The starting design was a 66-residue minibinder against Gar1, a protein of the H/ACA RNA-protein complex, from Thermoprotei. All structures and binding outcomes here come from computed predictions, not from measurements.

Target sequence: MRRLGKVIRAKGRKIIVKATFAPRINQIVYGYDLNPIGRIADVFGPVNSPYVSVLLNVNVNGTKYLGRYLFIKPGFRHRR

Starting design: MTKEEVKREFGLSDEKYDSIASEVRNQVKRDDLSDDMVAMIVYDLVAQGISPSSKGFTRIRAAGAQ

This is the structural model for those sequences.
């Protein structure tokens, strides 16, 4: 798992992560518990430390993840 | 985070803060961008010496996102 960044906001079905790199849109996002919690929906801000909006899966409580790190899987090795 | 916190941290005037914040809103183009989020983005930009209109600022949205 690659660490994406910390959750800084949660509102409705979306959470905002302060990341250290810009992830690809629609990548699956995993919580600190390593459960899939949603997908990347939007990326904006400074390129070296962007804000990342995650659209949560149904029945996921976004406030559970406030102040916690989220994760994504690394890219496909066979393409390199 | 608030406008006044960012102004105090960097010694910004109302005019300077408002100019940067206006450009942030123009570049991000999210209707749900709260004043709190704008303040955080302005903080990051000033701290790093980055303009919202520069290549140091990114904007990528999923298809169908508003």
């Amino acid at each position: 798992m690659r660490r994406l960044g910390k959750v800084i906001r949660a509102k409705g079905r979306k959470i905002i992560v302060k990341a250290t790199f810009a992830p690809r849109i629609n990548q699956i996002v995993y919580g600190y518990d390593l459960n899939p919690i949603g997908r990347i929906a939007d990326v904006f801000g400074p390129v070296n430390s962007p804000y990342v909006s995650v659209l949560l899966n149904v029945n996921v409580n976004g406030t559970k993840y406030l102040g916690r790190y989220l994760f994504i899987k690394p890219g496909f090795r066979h393409r390199r | 985070m608030t406008k006044e916190e960012v102004k105090r941290e960097f010694g910004l005037s109302d005019e300077k803060y408002d100019s940067i914040a206006s450009e942030v809103r123009n570049q991000v183009k999210r209707d749900d961008l709260s004043d709190d989020m704008v303040a955080m983005i302005v903080y990051d930009l000033v701290a790093q010496g980055i303009s919202p209109s520069s290549k140091g600022f990114t904007r990528i949205r999923a298809a169908g996102a508003q």

The binder's third helix lay across the target's strands. Met37 and Ile41 packed on target Phe44 and Tyr51, Met40 rested on target Ile8 and Arg9, and Asp36 and Asp44 formed salt bridges with target Arg9 and Lys18, respectively. Binder Val28 and Arg30 also met Phe44. Binder residues 56 to 62, a short strand and its flanking loops, ran alongside target Ala41 to Val47, making a series of backbone hydrogen bonds.

## Variant 1

The first variant changed Asp36 to Glu, Phe57 to Tyr and Ile60 to Val. Asp36 had paired with target Arg9, Phe57 had rested on target Gly45, and Ile60 had packed on target Ile25 while sharing a backbone hydrogen bond with Val43. Predicted affinity decreased sharply. No reliable pose emerged, so it was unclear which of these conservative substitutions mattered.

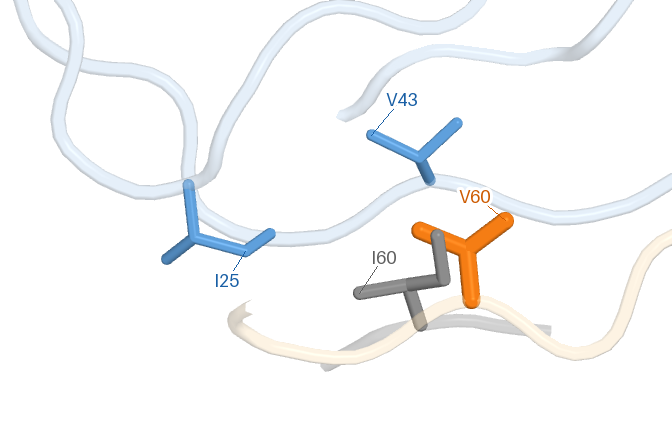
Ile60 to Val near target Ile25 and Val43, with the old side chain gray, the new one orange and target residues blue. Each close-up shows one of several predicted models, with close polar atoms joined by dashes; a bond that most other predictions lack is treated as absent in the text.

## Variant 2

Thr58 to Ile altered a loop residue that packed on target Phe44 and Val47 and shared a backbone hydrogen bond with Gly45. The substitution was predicted to strengthen binding and was carried forward. Ile58 kept the hydrogen bond and packed on target Val43 and Val47. Isoleucine retains threonine's branching near the backbone but replaces the hydroxyl with hydrocarbon, which probably suited these nonpolar neighbours.

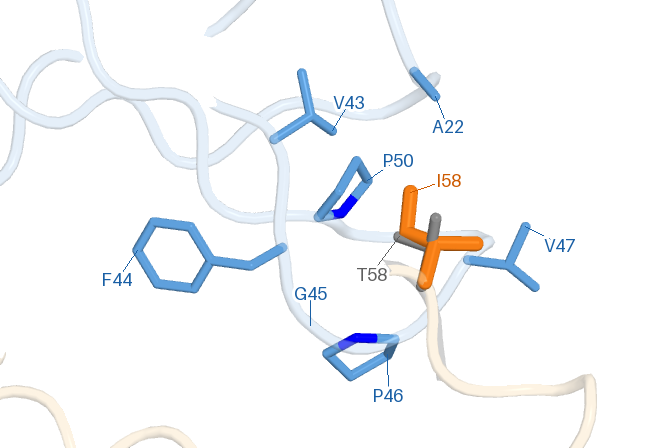
Thr58 to Ile beside target Val43, Phe44, Gly45 and Val47.

## Variant 3

Val28 to Gln was paired with Gln66 to Phe. Val28, in the second helix, had packed on target Phe44, while the terminal Gln66 only grazed target Lys14. The variant ranked far worse and could not be placed with confidence. A polar amide may have been a poor partner for the Phe44 ring, though neither substitution was tested alone.

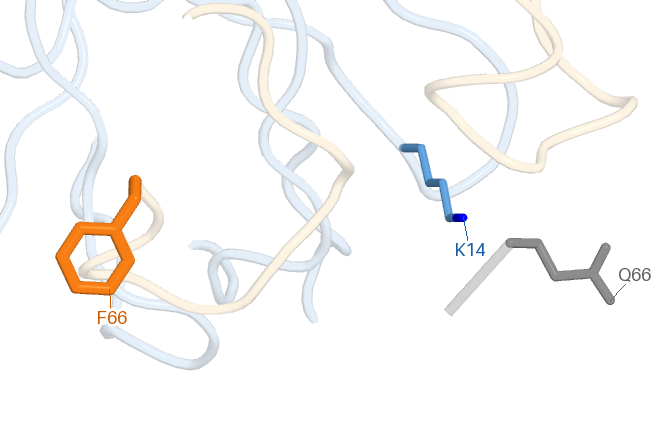
Gln66 to Phe near target Lys14, with the variant laid onto the earlier design's pose.

## Variant 4

Asp44 to Met replaced a helix residue that formed a salt bridge with target Lys18, hydrogen-bonded to Tyr51 and packed on Pro46 and Tyr51. It was expected to reduce affinity greatly, and the pose became uncertain. Methionine can pack but cannot stand in for a carboxylate, so the lost polar interactions were the likely cause.

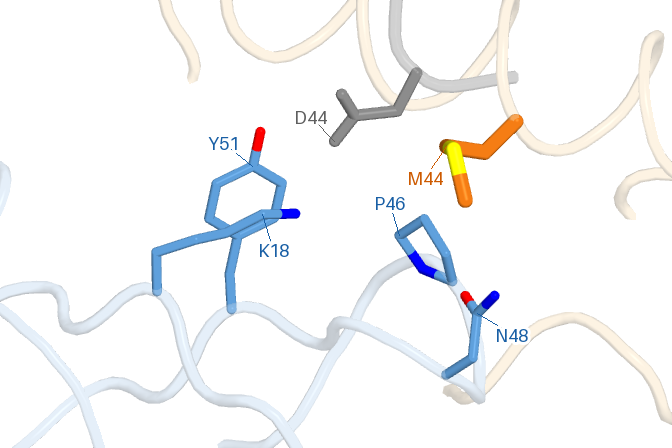
Asp44 to Met among target Lys18, Pro46, Asn48 and Tyr51.

## Variant 5

Next came Ile41 to Asn and Ile60 to Ala. Ile41 had packed on target Phe44 and Tyr51, and Ile60 on target Ile25. The pair came out behind in the prediction. Asn41 still met both rings, but Ala60 made only glancing contacts, and the backbone hydrogen bonds from binder positions 60 and 62 disappeared. A loosened strand, a polar group against the rings, or both could have been responsible.

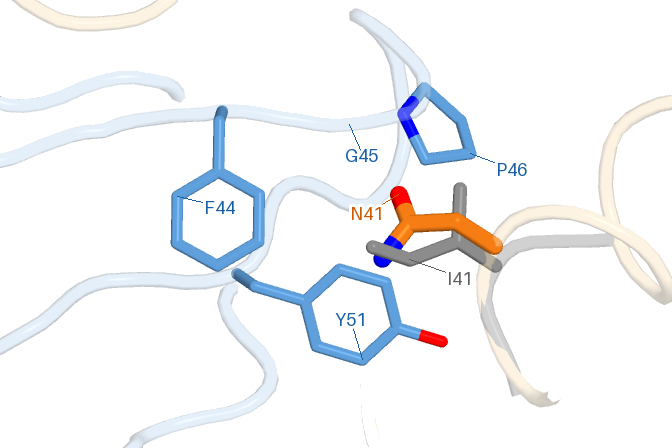
Ile41 to Asn beside target Phe44, Gly45, Pro46 and Tyr51.

## Variant 6

Gln48 to Ser shortened a third-helix residue that brushed target Pro46 and Ser49. Predicted affinity decreased. Ser48 had no consistent contact with the target, suggesting that even glutamine's light touch contributed, although such marginal contacts offered little explanation.

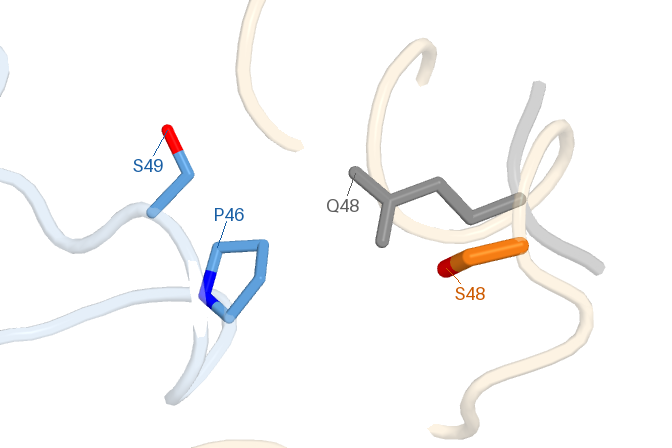
Gln48 to Ser near target Pro46 and Ser49.

## Variant 7

Leu33 to Gly and Ile58 to Val trimmed two loop residues. Leu33 had lightly touched target Phe44, and Ile58 had packed on target Val43 and Val47. The variant ranked worse. Gly33 lost contact, and Val58 packed on Phe44 in place of Val43. Binder Ser34 gained a hydrogen bond to target Arg9 and Leu45 met Pro46, but Arg30, Met40 and Asp44 each lost some packing. The smaller side chains may have let the interface shift.

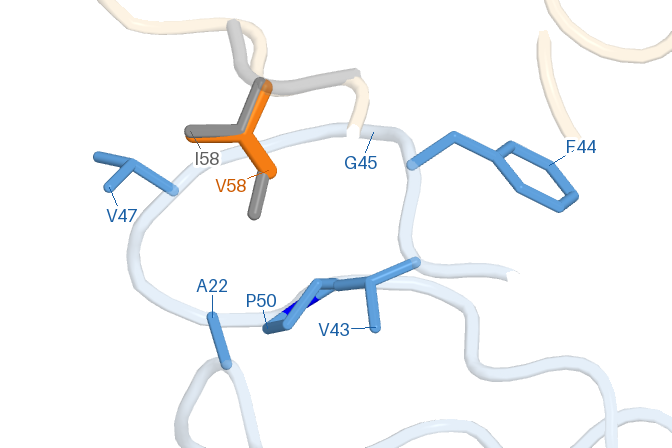
Ile58 to Val beside target Val43, Phe44, Gly45 and Val47.

## Variant 8

This variant combined Gln48 to Trp, Arg61 to Asn and Ala62 to Thr. Gln48 had grazed target Pro46 and Ser49, Arg61 had packed on target Asp42, and Ala62 had both packed on and hydrogen-bonded to target Ala41. Together they were predicted to weaken binding. Trp48 packed on target Pro46 and Asn48, but Asn61 made only faint contacts and Thr62 kept just the backbone bond. Losses along the strand, including a positive charge near Asp42, may have outweighed the added packing.

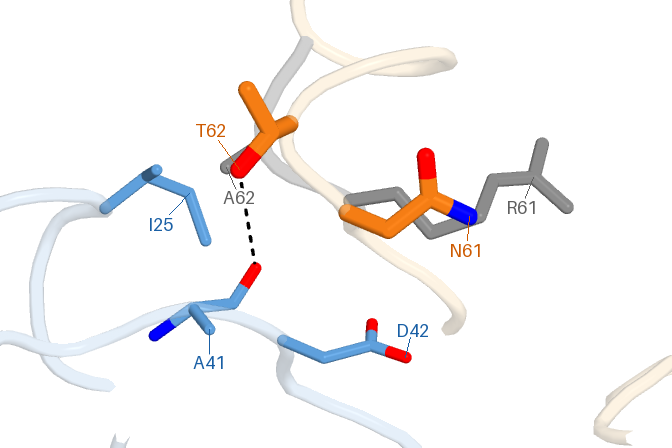
Arg61 to Asn and Ala62 to Thr near target Ile25, Ala41 and Asp42.

## Variant 9

Gln48 to Leu, Ile58 to Phe and Arg59 to Asp were made together. Ile58 had packed on target Val43 and Val47, whereas Gln48 merely skimmed target Pro46 and Ser49, and Arg59 skimmed Val43 and Phe44. Predicted affinity fell steeply, with no dependable pose. Crowding by the ring at 58 or repulsion between Asp59 and target Asp42 were possible but unconfirmed causes.

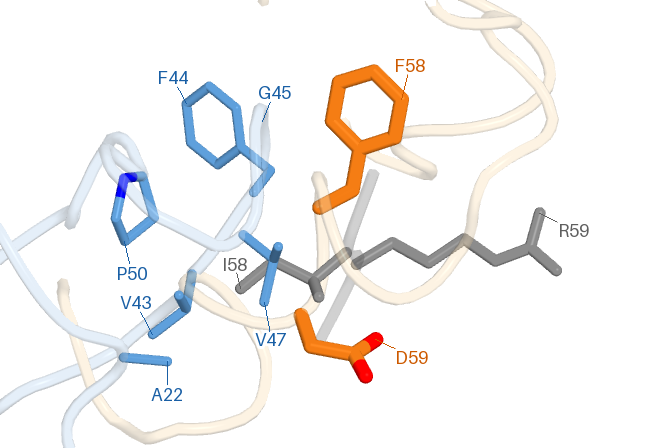
Ile58 to Phe and Arg59 to Asp near target Val43, Phe44 and Val47, with the variant laid onto the earlier design's pose.

## Variant 10

Phe57 to Leu accompanied Gln66 to Asn. Phe57 had lain on target Gly45, and Gln66 just reached target Lys14. The prediction put this variant behind. Leu57 still packed on Gly45, Asn66 lost contact, and binder Arg30 no longer sat near the like charge of Lys14. A flat ring may cover a glycine backbone better than leucine does, but the contacts did not settle the matter.

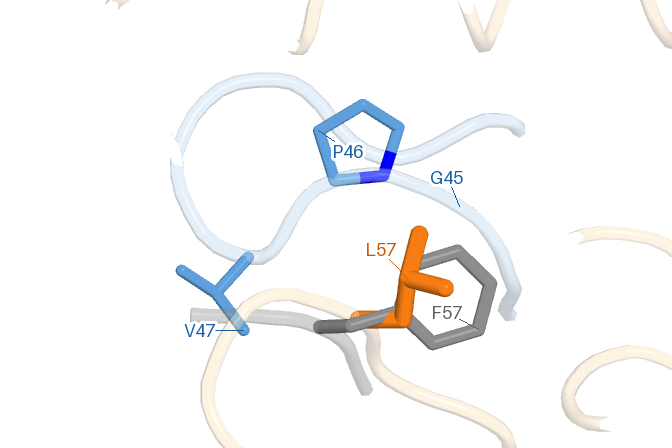
Phe57 to Leu beside target Gly45, Pro46 and Val47.

## Variant 11

Ile58 to Leu and Arg61 to Pro changed residues that packed on target Val43 and Val47, and on target Asp42, respectively. The combination was expected to reduce affinity. Leu58 kept its backbone bond but traded Val43 for Phe44, and Pro61 hardly reached Asp42. Proline removes the charge and fits poorly in most strands, so it may have contributed, as may the altered branching at 58.

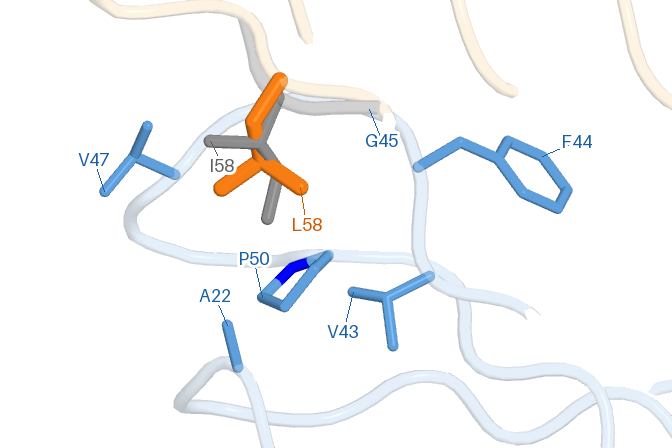
Ile58 to Leu beside target Val43, Phe44, Gly45 and Val47.

## Variant 12

Arg30 to Lys was combined with Ile60 to Arg. Arg30 had formed a salt bridge with target Asp42 and packed on Phe44, close to the like-charged Lys14. Ile60 had packed on target Ile25 and bonded to the Val43 backbone. Predicted affinity increased greatly, and this became the best design so far.

Both new residues kept their predecessors' contacts, which left the size of the gain unexplained. Arginine's long stem could plausibly cover Ile25 while its charge stayed in water, and lysine may have fitted more easily beside Asp42, but neither could be credited alone. In this design, Ile58 also packed on Phe44 and Gln66 made a backbone hydrogen bond to Lys14.

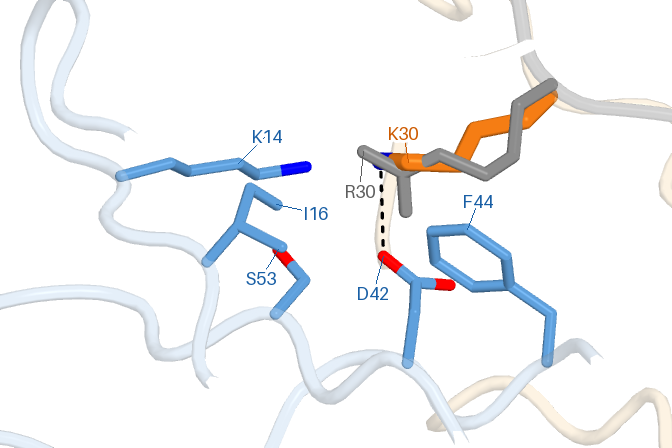
Arg30 to Lys among target Lys14, Ile16, Asp42, Phe44 and Ser53.

## Variant 13

Lys30 to Arg, Asp32 to Glu and Ile58 to Met followed. Lys30 had paired with target Asp42 and packed on Phe44, Asp32 had grazed target Lys14, and Ile58 had packed on target Val43, Phe44 and Val47. The variant ranked far worse. Yet Arg30 added a hydrogen bond to target Ser53, Glu32 made a backbone hydrogen bond to Arg9, and Met58 reached Ala22. These extra contacts did not explain the decline, though methionine's flexibility may have carried a cost.

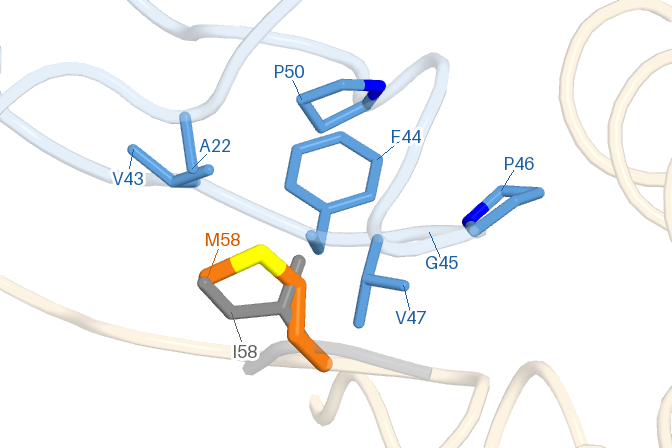
Ile58 to Met among target Ala22, Val43, Phe44 and Val47.

## Variant 14

Here the substitutions were Ile50 to Met, Arg59 to Glu and Gln66 to Arg. Ile50 had brushed target Pro46, Arg59 had brushed Val43 and Phe44, and Gln66 had hydrogen-bonded to Lys14. They were predicted to weaken binding. Met50 and Phe57 now packed on Pro46, but Asp44 lost that contact, Ile58 left Phe44 and Arg66 left the target. Glu59 remained marginal, and its negative charge may have been unwelcome near target Asp42.

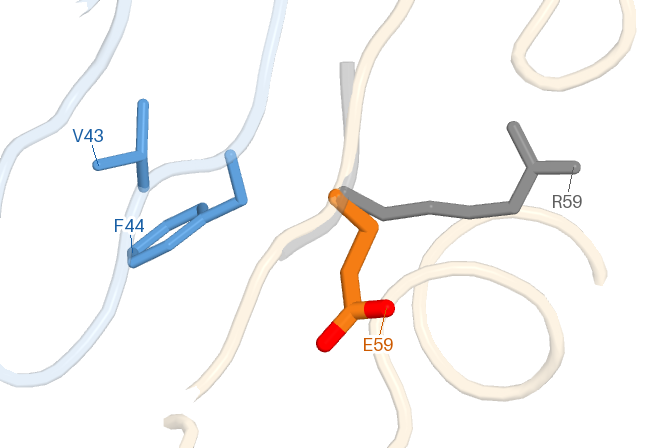
Arg59 to Glu near target Val43 and Phe44.

## Variant 15

Ile41 to Leu swapped isomers at a helix position packed on target Phe44 and Tyr51. Predicted affinity was essentially unchanged, and isoleucine was retained. Leu41 met the same rings, although binder Met40 lost its backbone hydrogen bond to Tyr51. The site apparently accepted either nonpolar shape.

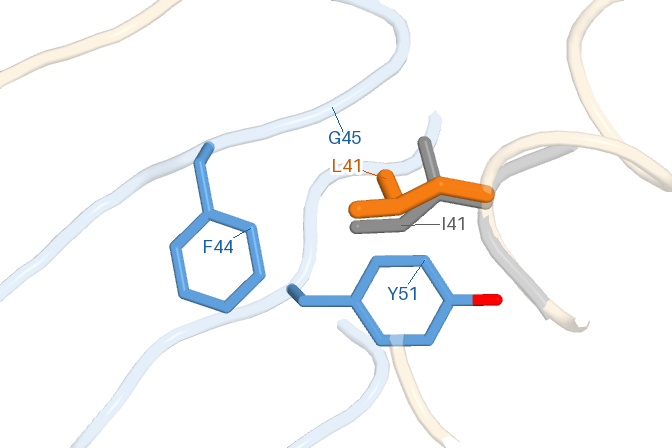
Ile41 to Leu beside target Phe44, Gly45 and Tyr51.

## Variant 16

Lys3 to Arg and Leu45 to Ser, both at helix positions without lasting target contact, joined Ile58 to Met, at the residue packed on target Val43, Phe44 and Val47. This variant came out far behind in the prediction. Arg3 and Ser45 stayed off the target, while Met58 gained Ala22 and lost Phe44. Binder Met37 replaced Met40 against target Arg9, and Phe57 reached Pro46. Methionine at 58 was again suspect, but losing Leu45 could also have unsettled the binder's fold.

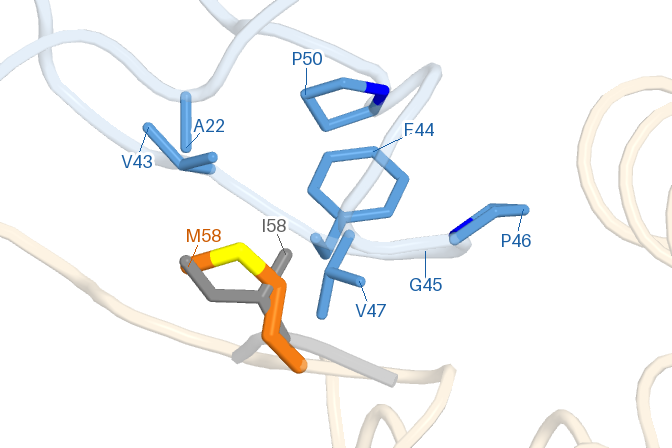
Ile58 to Met near target Ala22, Val43, Phe44, Gly45 and Val47.

## Variant 17

Ile50 to Asp changed a loop residue that only skimmed target Pro46. It was expected to reduce affinity severely. Asp50 made no lasting contact, and the interface rearranged: binder Val28 left target Phe44 and Lys30 lost its salt bridge with Asp42, while Met40, Ile41 and Arg59 found new packing. Such distant effects suggested that Ile50 helped hold the binder in shape, a role that a charged residue would fill poorly.

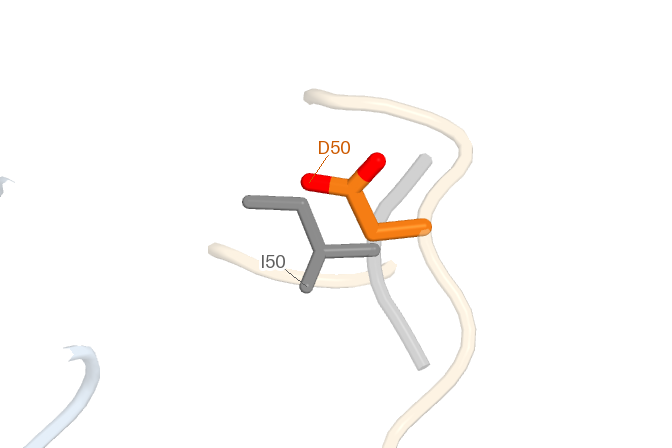
Ile50 to Asp, with the old binder laid onto the new pose and no target residue close enough to be drawn.

## Variant 18

Ile50 to Tyr, Lys55 to Ile and Gln66 to Glu were tested together. Ile50 and Lys55 had lightly touched target Pro46 and Val47, respectively, and Gln66 had made a backbone hydrogen bond to Lys14. Predicted affinity dropped heavily, and no trustworthy pose was found. A bulky ring at 50 might have disturbed the fold, but the other substitutions could not be ruled out.

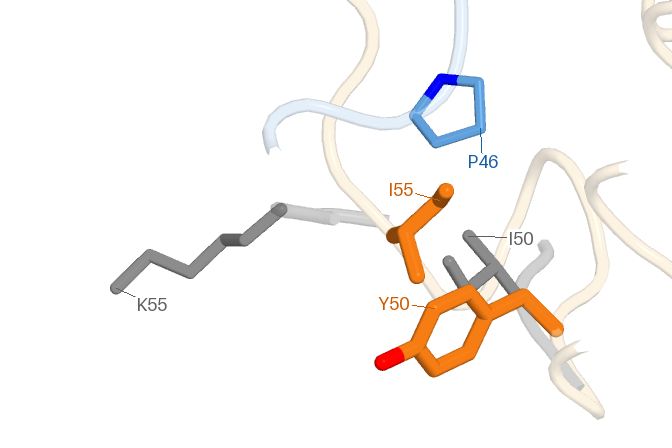
Lys55 to Ile and Ile50 to Tyr near target Pro46, with the variant laid onto the earlier design's pose.

## Variant 19

This variant introduced Glu9 to Arg, Tyr43 to Arg and Gly56 to Asp. The two helix residues, Glu9 and Tyr43, had no persistent target contact, while Gly56 shared a backbone hydrogen bond with target Val47. The variant came out ahead in the prediction and was kept. Binder Arg43 gained a hydrogen bond to target Tyr51, while Met40 lost its own. Asp56 preserved the Val47 bond, and binder Arg9 stayed off the target. The new bond from Arg43 may have helped, though its effect was not isolated.

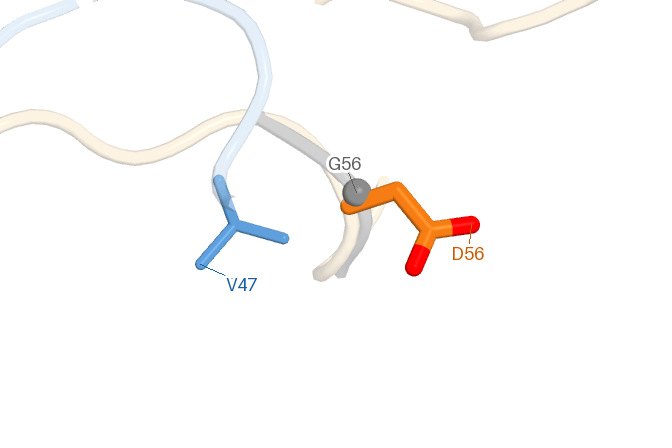
Gly56 to Asp beside target Val47.

## The final design

Variant 19 was the best overall, ranking far better than the start, with a confidently predicted interface. It carried Thr58 to Ile, Arg30 to Lys, Ile60 to Arg, Glu9 to Arg, Tyr43 to Arg and Gly56 to Asp.

Final design: MTKEEVKRRFGLSDEKYDSIASEVRNQVKKDDLSDDMVAMIVRDLVAQGISPSSKDFIRRRAAGAQ

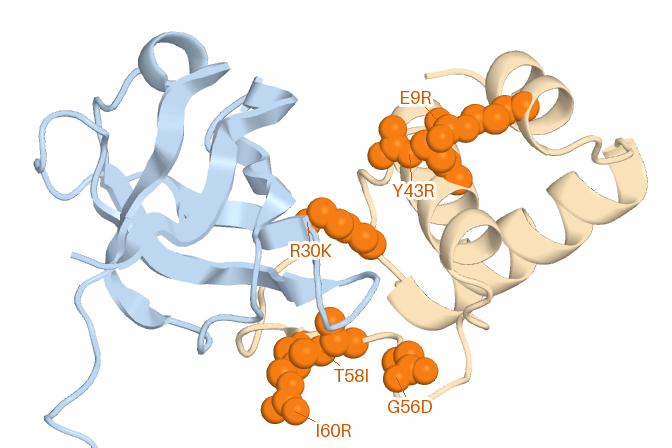
The whole final complex, with the target pale blue, the binder pale orange and side chains that differ from the start as orange spheres.

The predictions favored nonpolar cover for target Phe44 and Tyr51, supplied by binder Val28, Leu33, Met37, Met40 and Ile41, with leucine equally acceptable at 41. They also favored backbone pairing from binder positions 56, 58, 60 and 62 to target Val47, Gly45, Val43 and Ala41. Along that stretch, the best design had an aromatic ring at 57, a long side chain over target Ile25 at 60, and isoleucine at 58, the only gain traced to a single substitution.

Around this core, the favored arrangement matched charges. Binder Asp36 and Asp44 faced target Arg9 and Lys18, while Lys30 and, in the final model, Arg59 formed salt bridges with target Asp42, with Arg61 packed alongside. Binder Arg43 and Asp44 both hydrogen-bonded to target Tyr51.

The clearest things to avoid, each tested alone, were replacing the carboxylate at binder position 44 with a nonpolar group, putting an acid at 50 and shortening Gln48 to serine. Combined substitutions argued more tentatively against polar residues at 28 or 41, acids at 59, small residues at 60, losing Arg61 and replacing Ile58, even with side chains that touched more of the target.